Reading an antibody interface on a thiamine-binding protein

The surface covered here is mostly helical and strongly charged. Glutamates and arginines dominate it, with a few small or oily residues between them and short loops at the edge. It belongs to a thiamine-binding protein from Bacillota. The binder is an antibody Fv, a heavy and a light variable domain that share this surface.

Every structure and every effect on binding described here is computed from models, not measured, so whether any of these designs really binds is unknown.

Target, thiamine-binding protein: MMCGKNPEEHWLSCQLTFCPLGSETFLDEIEEALEIIRQSGLEYEIGSMSTIVKGPGSEVLALLERIAVTMDERGCRFSMPATLSNLCGLQ

Starting binder, heavy then light: VH: QVQLVQSGAEVKKPGASVKVSCETSGYTFTSHGISWVRQAPGHGLEWMGWIFPSNGNTNYAQKLQGRVTMTTDTSTSTAYMELRSLRSDDTAVYYCAREGSMMYGLDYWGQGTLVTVSS VL: DIQMTQSPSSVSASVGDRVTITCRASQGILRFLAWFQHKPGKAPKLLIYAAKNLQSGVPSRFSGSGSGTDFTLTISSLQPEDFATYYCQQFFSARATFGQGTRLEIK

Modelled complex:
């Protein structure tokens, strides 16, 4: 059967890829983004091409904002494509 | 060993400005942000703002916008905080502090600089 | 700005006691919260970062927990050197605000 959804929690699943642009140290910036995800407290799975994050929708969106703000403050130009779904996974 | 050493105590009159320095050592200066925090007598800690040395980006507490400027000199690994149009309620101990990796906290602090604003 | 509210404002306890201090954020901040110890005449000292991680050199009797809006600092067995004021700080937003502080007094 399908993923159960707590009616008081509006969970989102997010697949994202953090792509620093024009940086000679781009691997360092990717690791910084991944560490923000690791320390967020949200469920995550780091893959070779993207990262999946799951949790209450407001917290998932807040994580995306935290990553973006951090990188902007550090002067890192980036692209971060993200796909949001309210399904807990596809079969 | 990471160290942050601040300039000495200052006495100022209302309307004047103060510039506090924070000389850092023991780490790569441009790799970490610097926050400024103050504590007025009988009050708690108040975050004033932040600067990232490699690009000079800043963020200031809303109540201090327009009165505070934070700068760095990478050749001396020194951060500066200037507070203008001083008032008596700006009397406080001013601290600089280094942001730990990934902005997870202020892991090393300067010794504090007492700034007294009185007529 | 995100408001951080600590409770209690002060606590009086004996050596060996378990002490709990709480911090509540005005909005969700995930785990982007730190705890500091501040003693008179000294700079603040980082105890806990990212809500639960013990800073290097901090005794294991200190622990942190929480996520979202409600956070707790616990001292499992109070020692005489733990007399201090304790602050939480959120670093979720660009304007990283502190709680008002909790003064811990040793009986």
């Amino acid at each position: 059967m399908m993923c159960g959804k707590n009616p008081e929690e509006h969970w989102l699943s997010c697949q994202l890829t953090f792509c620093p642009l024009g940086s000679e140290t781009f691997l360092d910036e990717i690791e910084e983004a991944l560490e923000i995800i690791r320390q967020s407290g949200l469920e995550y799975e780091i893959g070779s091409m993207s990262t999946i994050v799951k949790g209450p929708g407001s917290e998932v969106l807040a994580l995306l904002e935290r990553i973006a703000v951090t990188m902007d403050e550090r002067g890192c130009r980036f692209s971060m494509p993200a796909t949001l779904s309210n399904l807990c996974g596809l079969q | 060993q990471v160290q942050l050493v601040q300039s000495g105590a200052e006495v100022k009159k209302p309307g004047a400005s103060v510039k506090v320095s924070c000389e850092t050592s023991g780490y790569t200066f441009t790799s970490h942000g610097i926050s400024w925090v103050r504590q007025a007598p009988g009050h708690g800690l108040e975050w004033m703002g932040w600067i990232f040395p490699s690009n000079g980006n800043t963020n200031y507490a809303q109540k201090l916008q327009g009165r505070v400027t934070m700068t760095t000199d990478t050749s001396t690994s020194t951060a500066y905080m200037e507070l203008r149009s001083l008032r008596s309620d700006d009397t406080a101990v001013y601290y600089c502090a280094r942001e730990g990796s990934m902005m997870y906290g202020l892991d090393y602090w300067g010794q504090g600089t007492l700034v007294t604003v009185s007529s | 700005d995100i408001q951080m509210t600590q409770s209690p404002s002060s606590v009086s306890a004996s050596v060996g006691d378990r002490v709990t201090i709480t911090c509540r954020a005005s909005q969700g901040i995930l785990r982007f919260l730190a705890w500091f110890q501040h003693k008179p005449g000294k700079a603040p000292k980082l105890l806990i970062y990212a809500a639960k991680n013990l800073q290097s050199g901090v005794p294991s009797r200190f622990s942190g927990s929480g996520s979202g809006t409600d956070f707790t600092l616990t001292i499992s067995s109070l020692q005489p050197e733990d007399f201090a004021t304790y602050y939480c700080q959120q670093f979720f937003s660009a304007r990283a605000t502190f709680g008002q502080g909790t003064r811990l007094e040793i009986k």

Numbering runs sequentially along each chain shown, so it may differ from standard antibody schemes. In the starting model, heavy W50 and F52 lie against target E73 and R74, while heavy N55, N57 and N59 hydrogen-bond to E73. Heavy M102 rests on target E35. On the light side, L30 reaches target S40, L42, E59 and L63, F32 covers S40 and R66, and N53 hydrogen-bonds to Q39. Light F91 and F92 both hydrogen-bond to R66 through their backbones. This is the first template; each design below edits the best one so far.

Design 1 trims three aromatic residues: heavy F52→I/heavy Y104→G/light F32→V, in CDR-H2, CDR-H3 and CDR-L1. Does the interface tolerate smaller side chains?
Result: The modelled interface deteriorates sharply, and the template stays. Heavy F52 had covered target R74, light F32 had covered S40 and R66, and heavy Y104 had only grazed I36. The edited binder no longer settles convincingly on the target. Losing broad aromatic surface beside the arginines is a likely reason, though the three edits can't be separated.

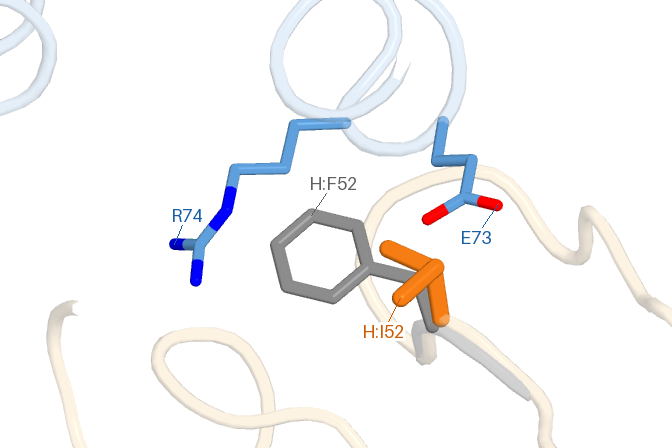
Heavy F52→I, laid onto the earlier design's pose, with the old side chain gray, the new one orange and target E73 and R74 blue. Throughout, dashed lines are the polar contacts of just the one model drawn; the text counts only contacts that most of the models share.

Design 2 combines heavy N55→G/heavy N59→D in CDR-H2 with light L30→I in CDR-L1. Do these modest changes in size and charge matter?
Result: Together they are predicted to be very harmful, so nothing is carried forward. Heavy N55 had bonded to the backbone of target E73 and N59 to E73 itself; light L30 had filled a patch of S40, L42, E59 and L63. No reliable placement replaces these contacts. D59 would bring a negative charge towards E73, which may contribute.

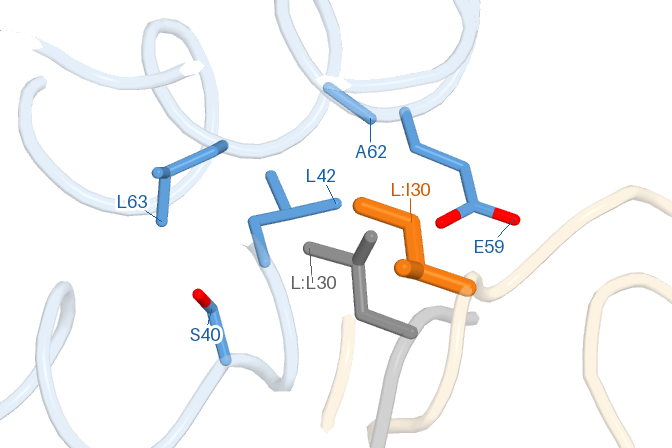
Light L30→I near target S40, L42, E59, A62 and L63.

Design 3 introduces two arginines, heavy M103→R in CDR-H3 and light L30→R in CDR-L1. Does added positive charge suit this acidic surface?
Result: The pair is strongly disfavored by the calculation, and the template is unchanged. Light L30 had sat against target L42 and L63 as well as S40 and E59. A charged side chain probably suits the oily part of that patch poorly, even with E59 close by. Heavy M103 had no steady contact to lose, so its share is unclear.

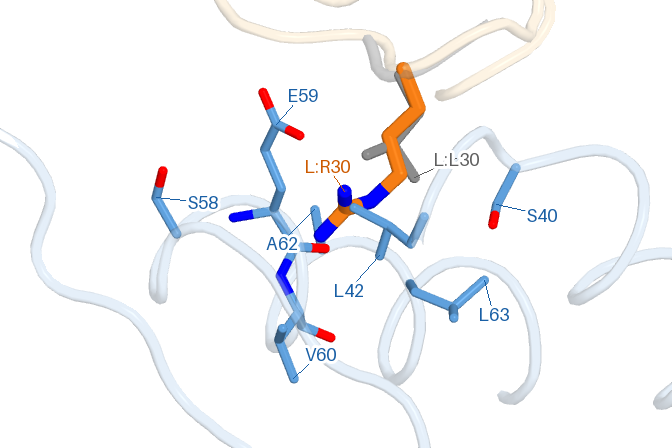
Light L30→R, laid onto the earlier design's pose, with target S40, L42, S58, E59, V60, A62 and L63.

Design 4 enlarges two light-chain alanines, A50→E in CDR-L2 and A94→Y in CDR-L3. Is there room to gain contacts here?
Result: This is expected to hurt badly, and both alanines remain. A50 had only skimmed target Q39, and A94 had only skimmed E73. The model finds no dependable arrangement for the larger replacements. Crowding is a possible cause, but the contacts don't establish it.

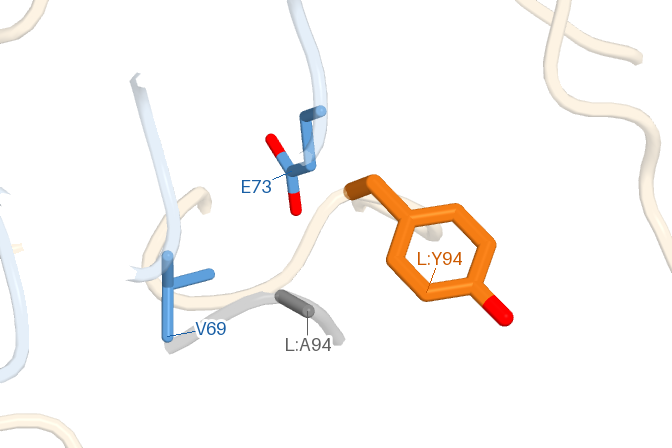
Light A94→Y beside target V69 and E73.

Design 5 pairs heavy F52→W in CDR-H2 with light L30→Y in CDR-L1. Would larger aromatic rings cover more of the target?
Result: The modelled interface gets much worse, so F52 and L30 stay. Heavy F52 had lain against target R74, and light L30 had occupied the S40, L42, E59 and L63 patch. Neither new ring gains a trustworthy position. Extra bulk may be the problem, at one site or both.

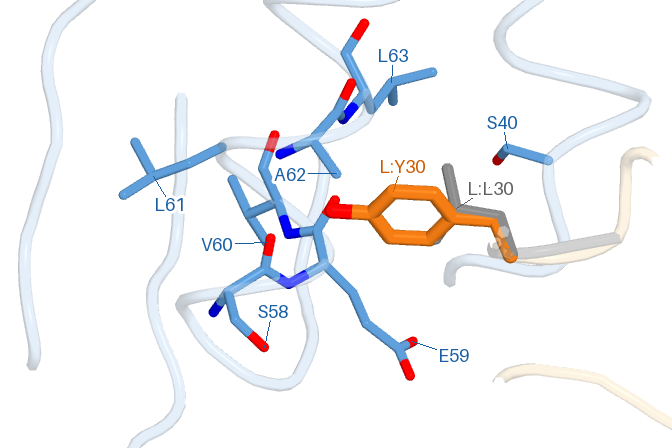
Light L30→Y, laid onto the earlier design's pose, with target S40, S58, E59, V60, L61, A62 and L63.

Design 6 joins heavy S31→R in CDR-H1 with light F91→A in CDR-L3. What happens when one side chain grows and the other shrinks?
Result: The calculation clearly favors the pair, which becomes the new template. Heavy R31 comes near target D28 as well as R74, where opposite charge could help with D28. Light A91 keeps the backbone hydrogen bond to R66, a bond that never needed the phenylalanine side chain. The whole pose shifts, bringing light L30 onto A62 and light F32 onto Q39, so credit can't be divided.

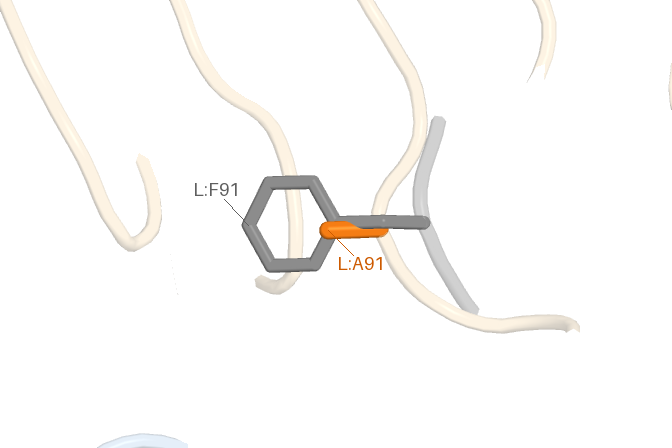
Light F91→A, with no target residue close enough to be drawn.

Design 7 changes heavy Y104→N in CDR-H3, light N53→S in CDR-L2 and light S93→Y in CDR-L3. Can contacts be moved from one place to another?
Result: Taken together, the edits are predicted to be harmless but no improvement, so they are not kept. Heavy N104 gives up the tyrosine's contact with target R66, and light S53 loses the hydrogen bond to Q39. In return, light Y93 hydrogen-bonds to E65 and rests on E65 and V69. The gains and losses may roughly cancel.

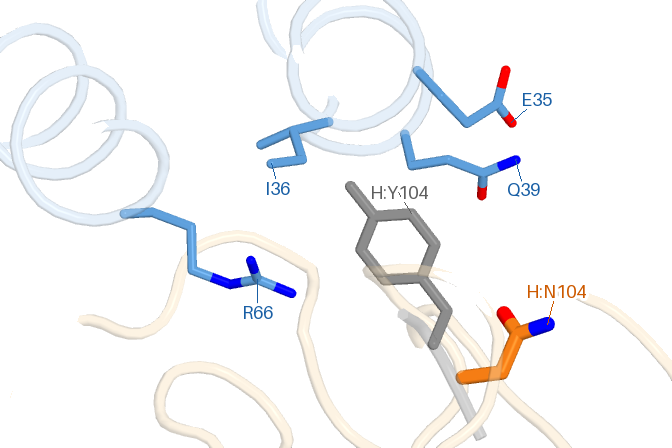
Heavy Y104→N near target E35, I36, Q39 and R66.

Design 8 makes heavy F52→N/heavy N59→H in CDR-H2 and light N53→E in CDR-L2. Can polar groups do the work of an aromatic ring?
Result: The set is predicted to be very harmful, and the template holds. Heavy N52 does hydrogen-bond to the backbone of target E73, but the phenylalanine's cover over R74 is gone. H59 merely grazes E73, as N59 did in this template, and light E53 loses the bond to Q39. The new hydrogen bond probably doesn't repay the lost aromatic surface.

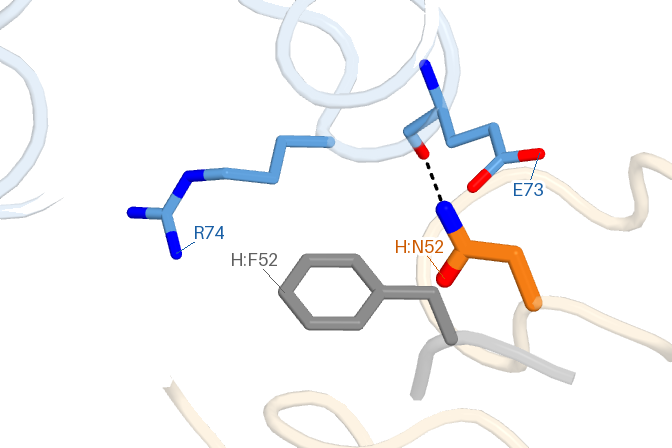
Heavy F52→N with target E73 and R74.

Design 9 swaps two neighbours in CDR-L1, light L30→I/light F32→M. Will other oily side chains serve equally well?
Result: The modelled interface declines steeply, so both original residues stay. L30 had covered target S40, E59, A62 and L63, while F32 had covered I36, Q39, S40 and R66. The variant has no convincing bound arrangement. Being oily seems not to be enough here; shape probably matters too.

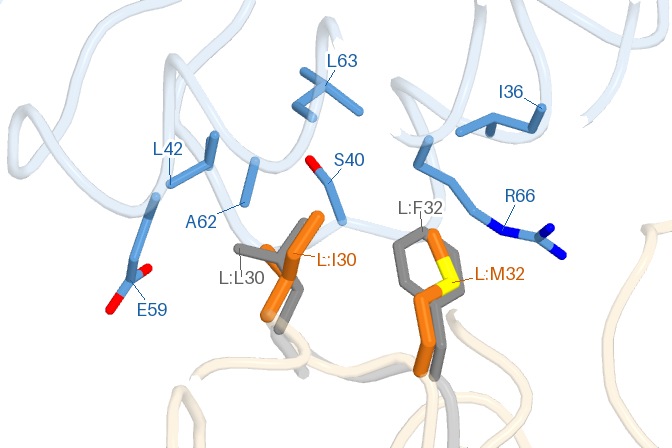
Light L30→I and F32→M near target I36, S40, L42, E59, A62, L63 and R66.

Design 10 brings heavy Y104→N/heavy G105→K in CDR-H3 together with light N53→S in CDR-L2. Two of these appeared in design 7; what does this new combination do?
Result: It is expected to help clearly, and all three edits enter the template. Light S53 now keeps the hydrogen bond to target Q39. Neither heavy N104 nor K105 has a steady contact, yet nearby M102 gains Q39, and M103 gains R66 plus a backbone hydrogen bond to E32. The benefit may come through this rearranged loop, but the contacts don't show what K105 itself contributes.

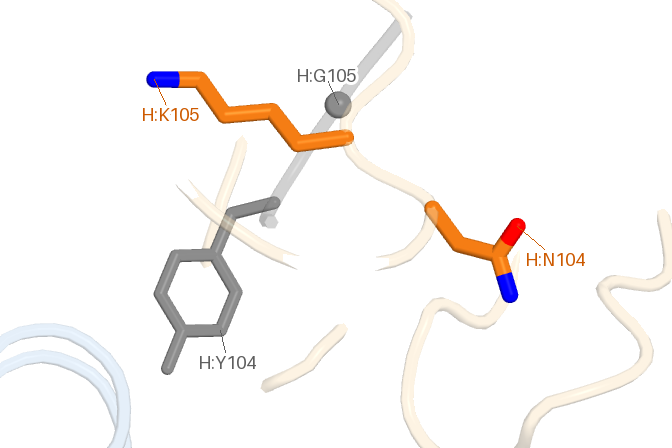
Heavy Y104→N and G105→K, with the old binder laid onto the new pose and no target residue close enough to be drawn.

Design 11 tests heavy S101→N in CDR-H3 with light L30→K in CDR-L1. Does a lysine fit where leucine sits?
Result: The calculation disfavors this pair heavily, and neither edit is retained. Light L30 had rested on target E59, A62 and L63, while heavy S101 had only skimmed E32 and E35. No believable placement emerges. As with arginine earlier, a charge among oily neighbours is a plausible difficulty, though S101→N may share the blame.

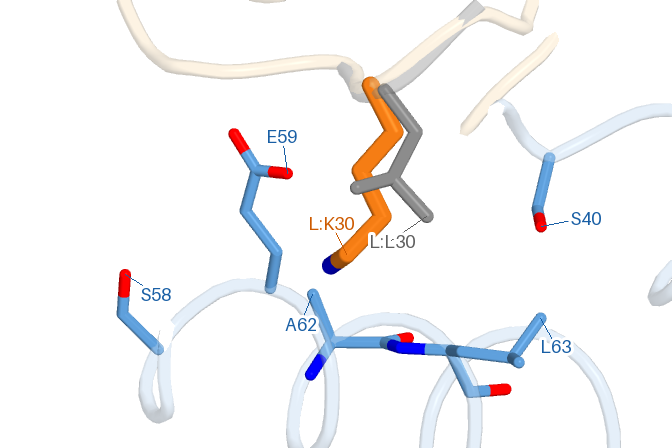
Light L30→K, laid onto the earlier design's pose, with target S40, S58, E59, A62 and L63.

Design 12 makes heavy F52→Y in CDR-H2 and light S93→Y in CDR-L3. What do two tyrosines bring?
Result: The modelled interface plainly improves, and both tyrosines join the template. Heavy Y52 still covers target R74, as the phenylalanine did. Light Y93 adds a hydrogen bond to E65 and contact with E65 and V69, a likely source of gain. Heavy M102 also moves: it gives up E35, I36 and Q39 for E32, with backbone hydrogen bonds to E32 and R66.

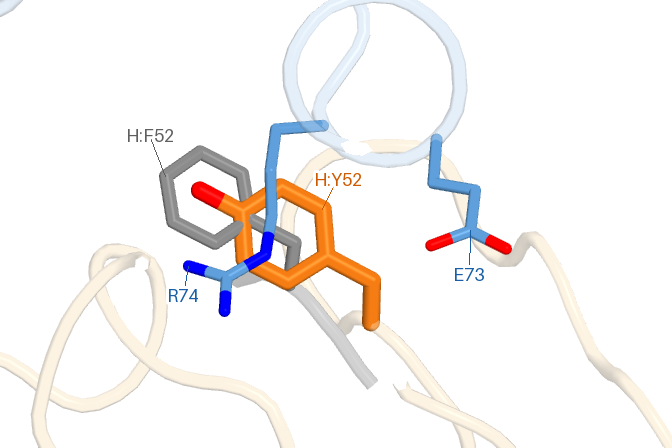
Heavy F52→Y beside target E73 and R74.

Design 13 reverses one of those tyrosines with heavy Y52→F, and adds light F32→L/light F92→M. How much do these ring changes matter?
Result: The combination is predicted to be severely harmful, so the template remains. Heavy F52 still covers target R74, and light M92 keeps F92's contacts with A62 and R66. Light L32, however, loses I36 and S40, and heavy M102 loses its backbone hydrogen bonds to E32 and R66. The smaller, non-aromatic L32 may cover too little, but these contacts don't isolate a cause.

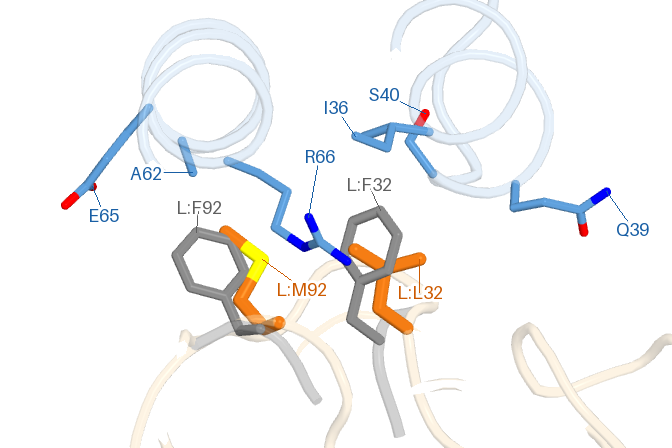
Light F32→L and F92→M near target I36, Q39, S40, A62, E65 and R66.

Design 14 changes heavy R31→S in CDR-H1, heavy M103→Y in CDR-H3 and light F92→D in CDR-L3. Can the template spare these side chains?
Result: The trio is expected to hurt greatly, and none is adopted. Heavy R31 had formed a salt bridge with target D28, which uncharged serine cannot make. Heavy M103 had rested on E35, I36 and Q39, and light F92 on A62 and R66. The model offers no secure replacement for these contacts, and the individual effects stay mixed.

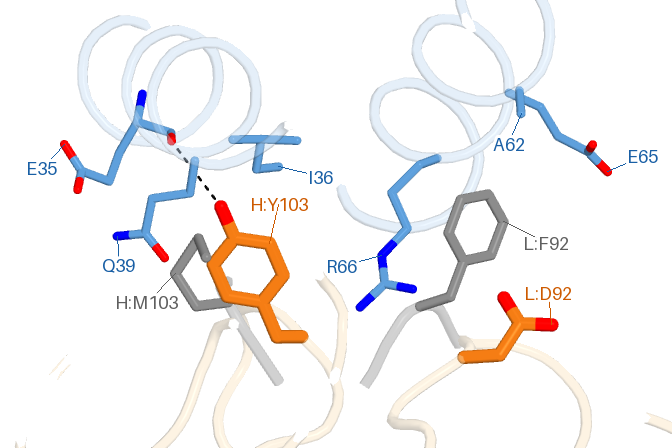
Heavy M103→Y and light F92→D near target E35, I36, Q39, A62, E65 and R66.

Design 15 tries heavy N55→E in CDR-H2, heavy M102→T in CDR-H3 and light S53→H in CDR-L2. Do these positions accept different chemistry?
Result: The modelled interface worsens dramatically, and the template survives intact. Heavy T102 touches target E32 and I36 but loses T70, M71 and R74, along with the backbone hydrogen bonds to E32 and R66. Light H53 loses the bond to Q39, and heavy E55 keeps only a faint contact with R74. Threonine's shorter side chain probably reaches less of the surface.

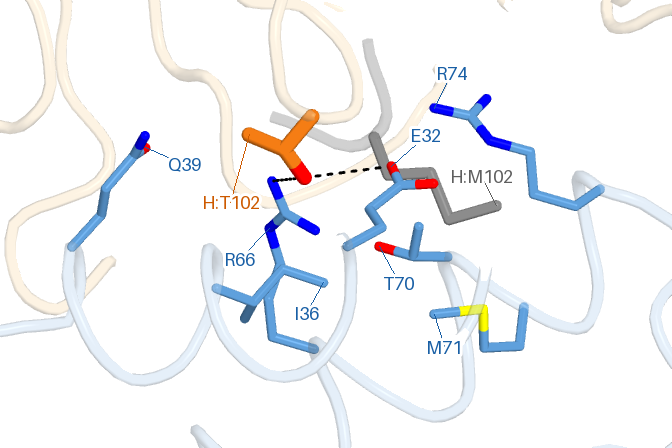
Heavy M102→T near target E32, I36, Q39, R66, T70, M71 and R74.

The best design overall is therefore design 12, predicted to be far better than the start. It carries heavy S31→R/F52→Y/Y104→N/G105→K and light N53→S/F91→A/S93→Y.

Best binder, heavy then light: VH: QVQLVQSGAEVKKPGASVKVSCETSGYTFTRHGISWVRQAPGHGLEWMGWIYPSNGNTNYAQKLQGRVTMTTDTSTSTAYMELRSLRSDDTAVYYCAREGSMMNKLDYWGQGTLVTVSS VL: DIQMTQSPSSVSASVGDRVTITCRASQGILRFLAWFQHKPGKAPKLLIYAAKSLQSGVPSRFSGSGSGTDFTLTISSLQPEDFATYYCQQAFYARATFGQGTRLEIK

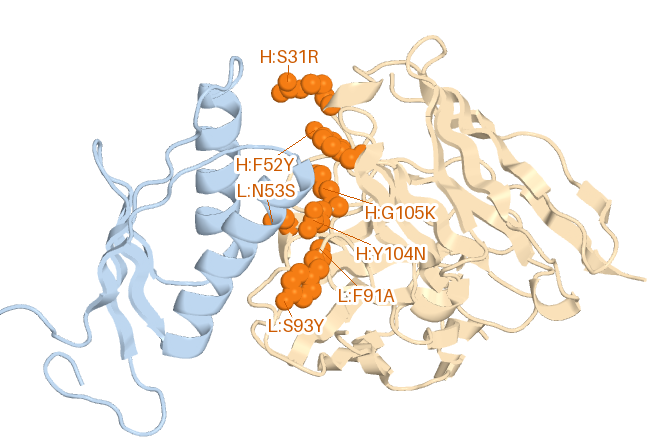
The whole complex, target pale blue and binder pale orange, with side chains that differ from the start as orange spheres.

What does this target want from a binder? The predictions favor an aromatic ring at heavy 52 over R74. Phenylalanine and tyrosine both appear in favored designs, while isoleucine, tryptophan and asparagine appear only in poor ones. At light 30 they favor leucine against S40, E59, A62 and L63: isoleucine, arginine, lysine and tyrosine all accompany large losses. Light F32 is likewise best kept, since valine, methionine and leucine fare badly in their combinations.

Around these anchors, the favored design uses arginine at heavy 31 for D28, methionines at heavy 102 and 103 across the helices, and tyrosine at light 93 for E65 and V69. A small polar residue at light 53 can hold Q39, where glutamate and histidine lose that bond. Light 91 can be alanine because its backbone makes the contact with R66; light F92 adds side-chain cover over A62 and R66.

The predictions advise against placing negative charge near E73, charge in the light L30 patch, or bulk at light A50 and A94. Every design combined edits, so these are patterns to test one change at a time, not proven rules for single residues.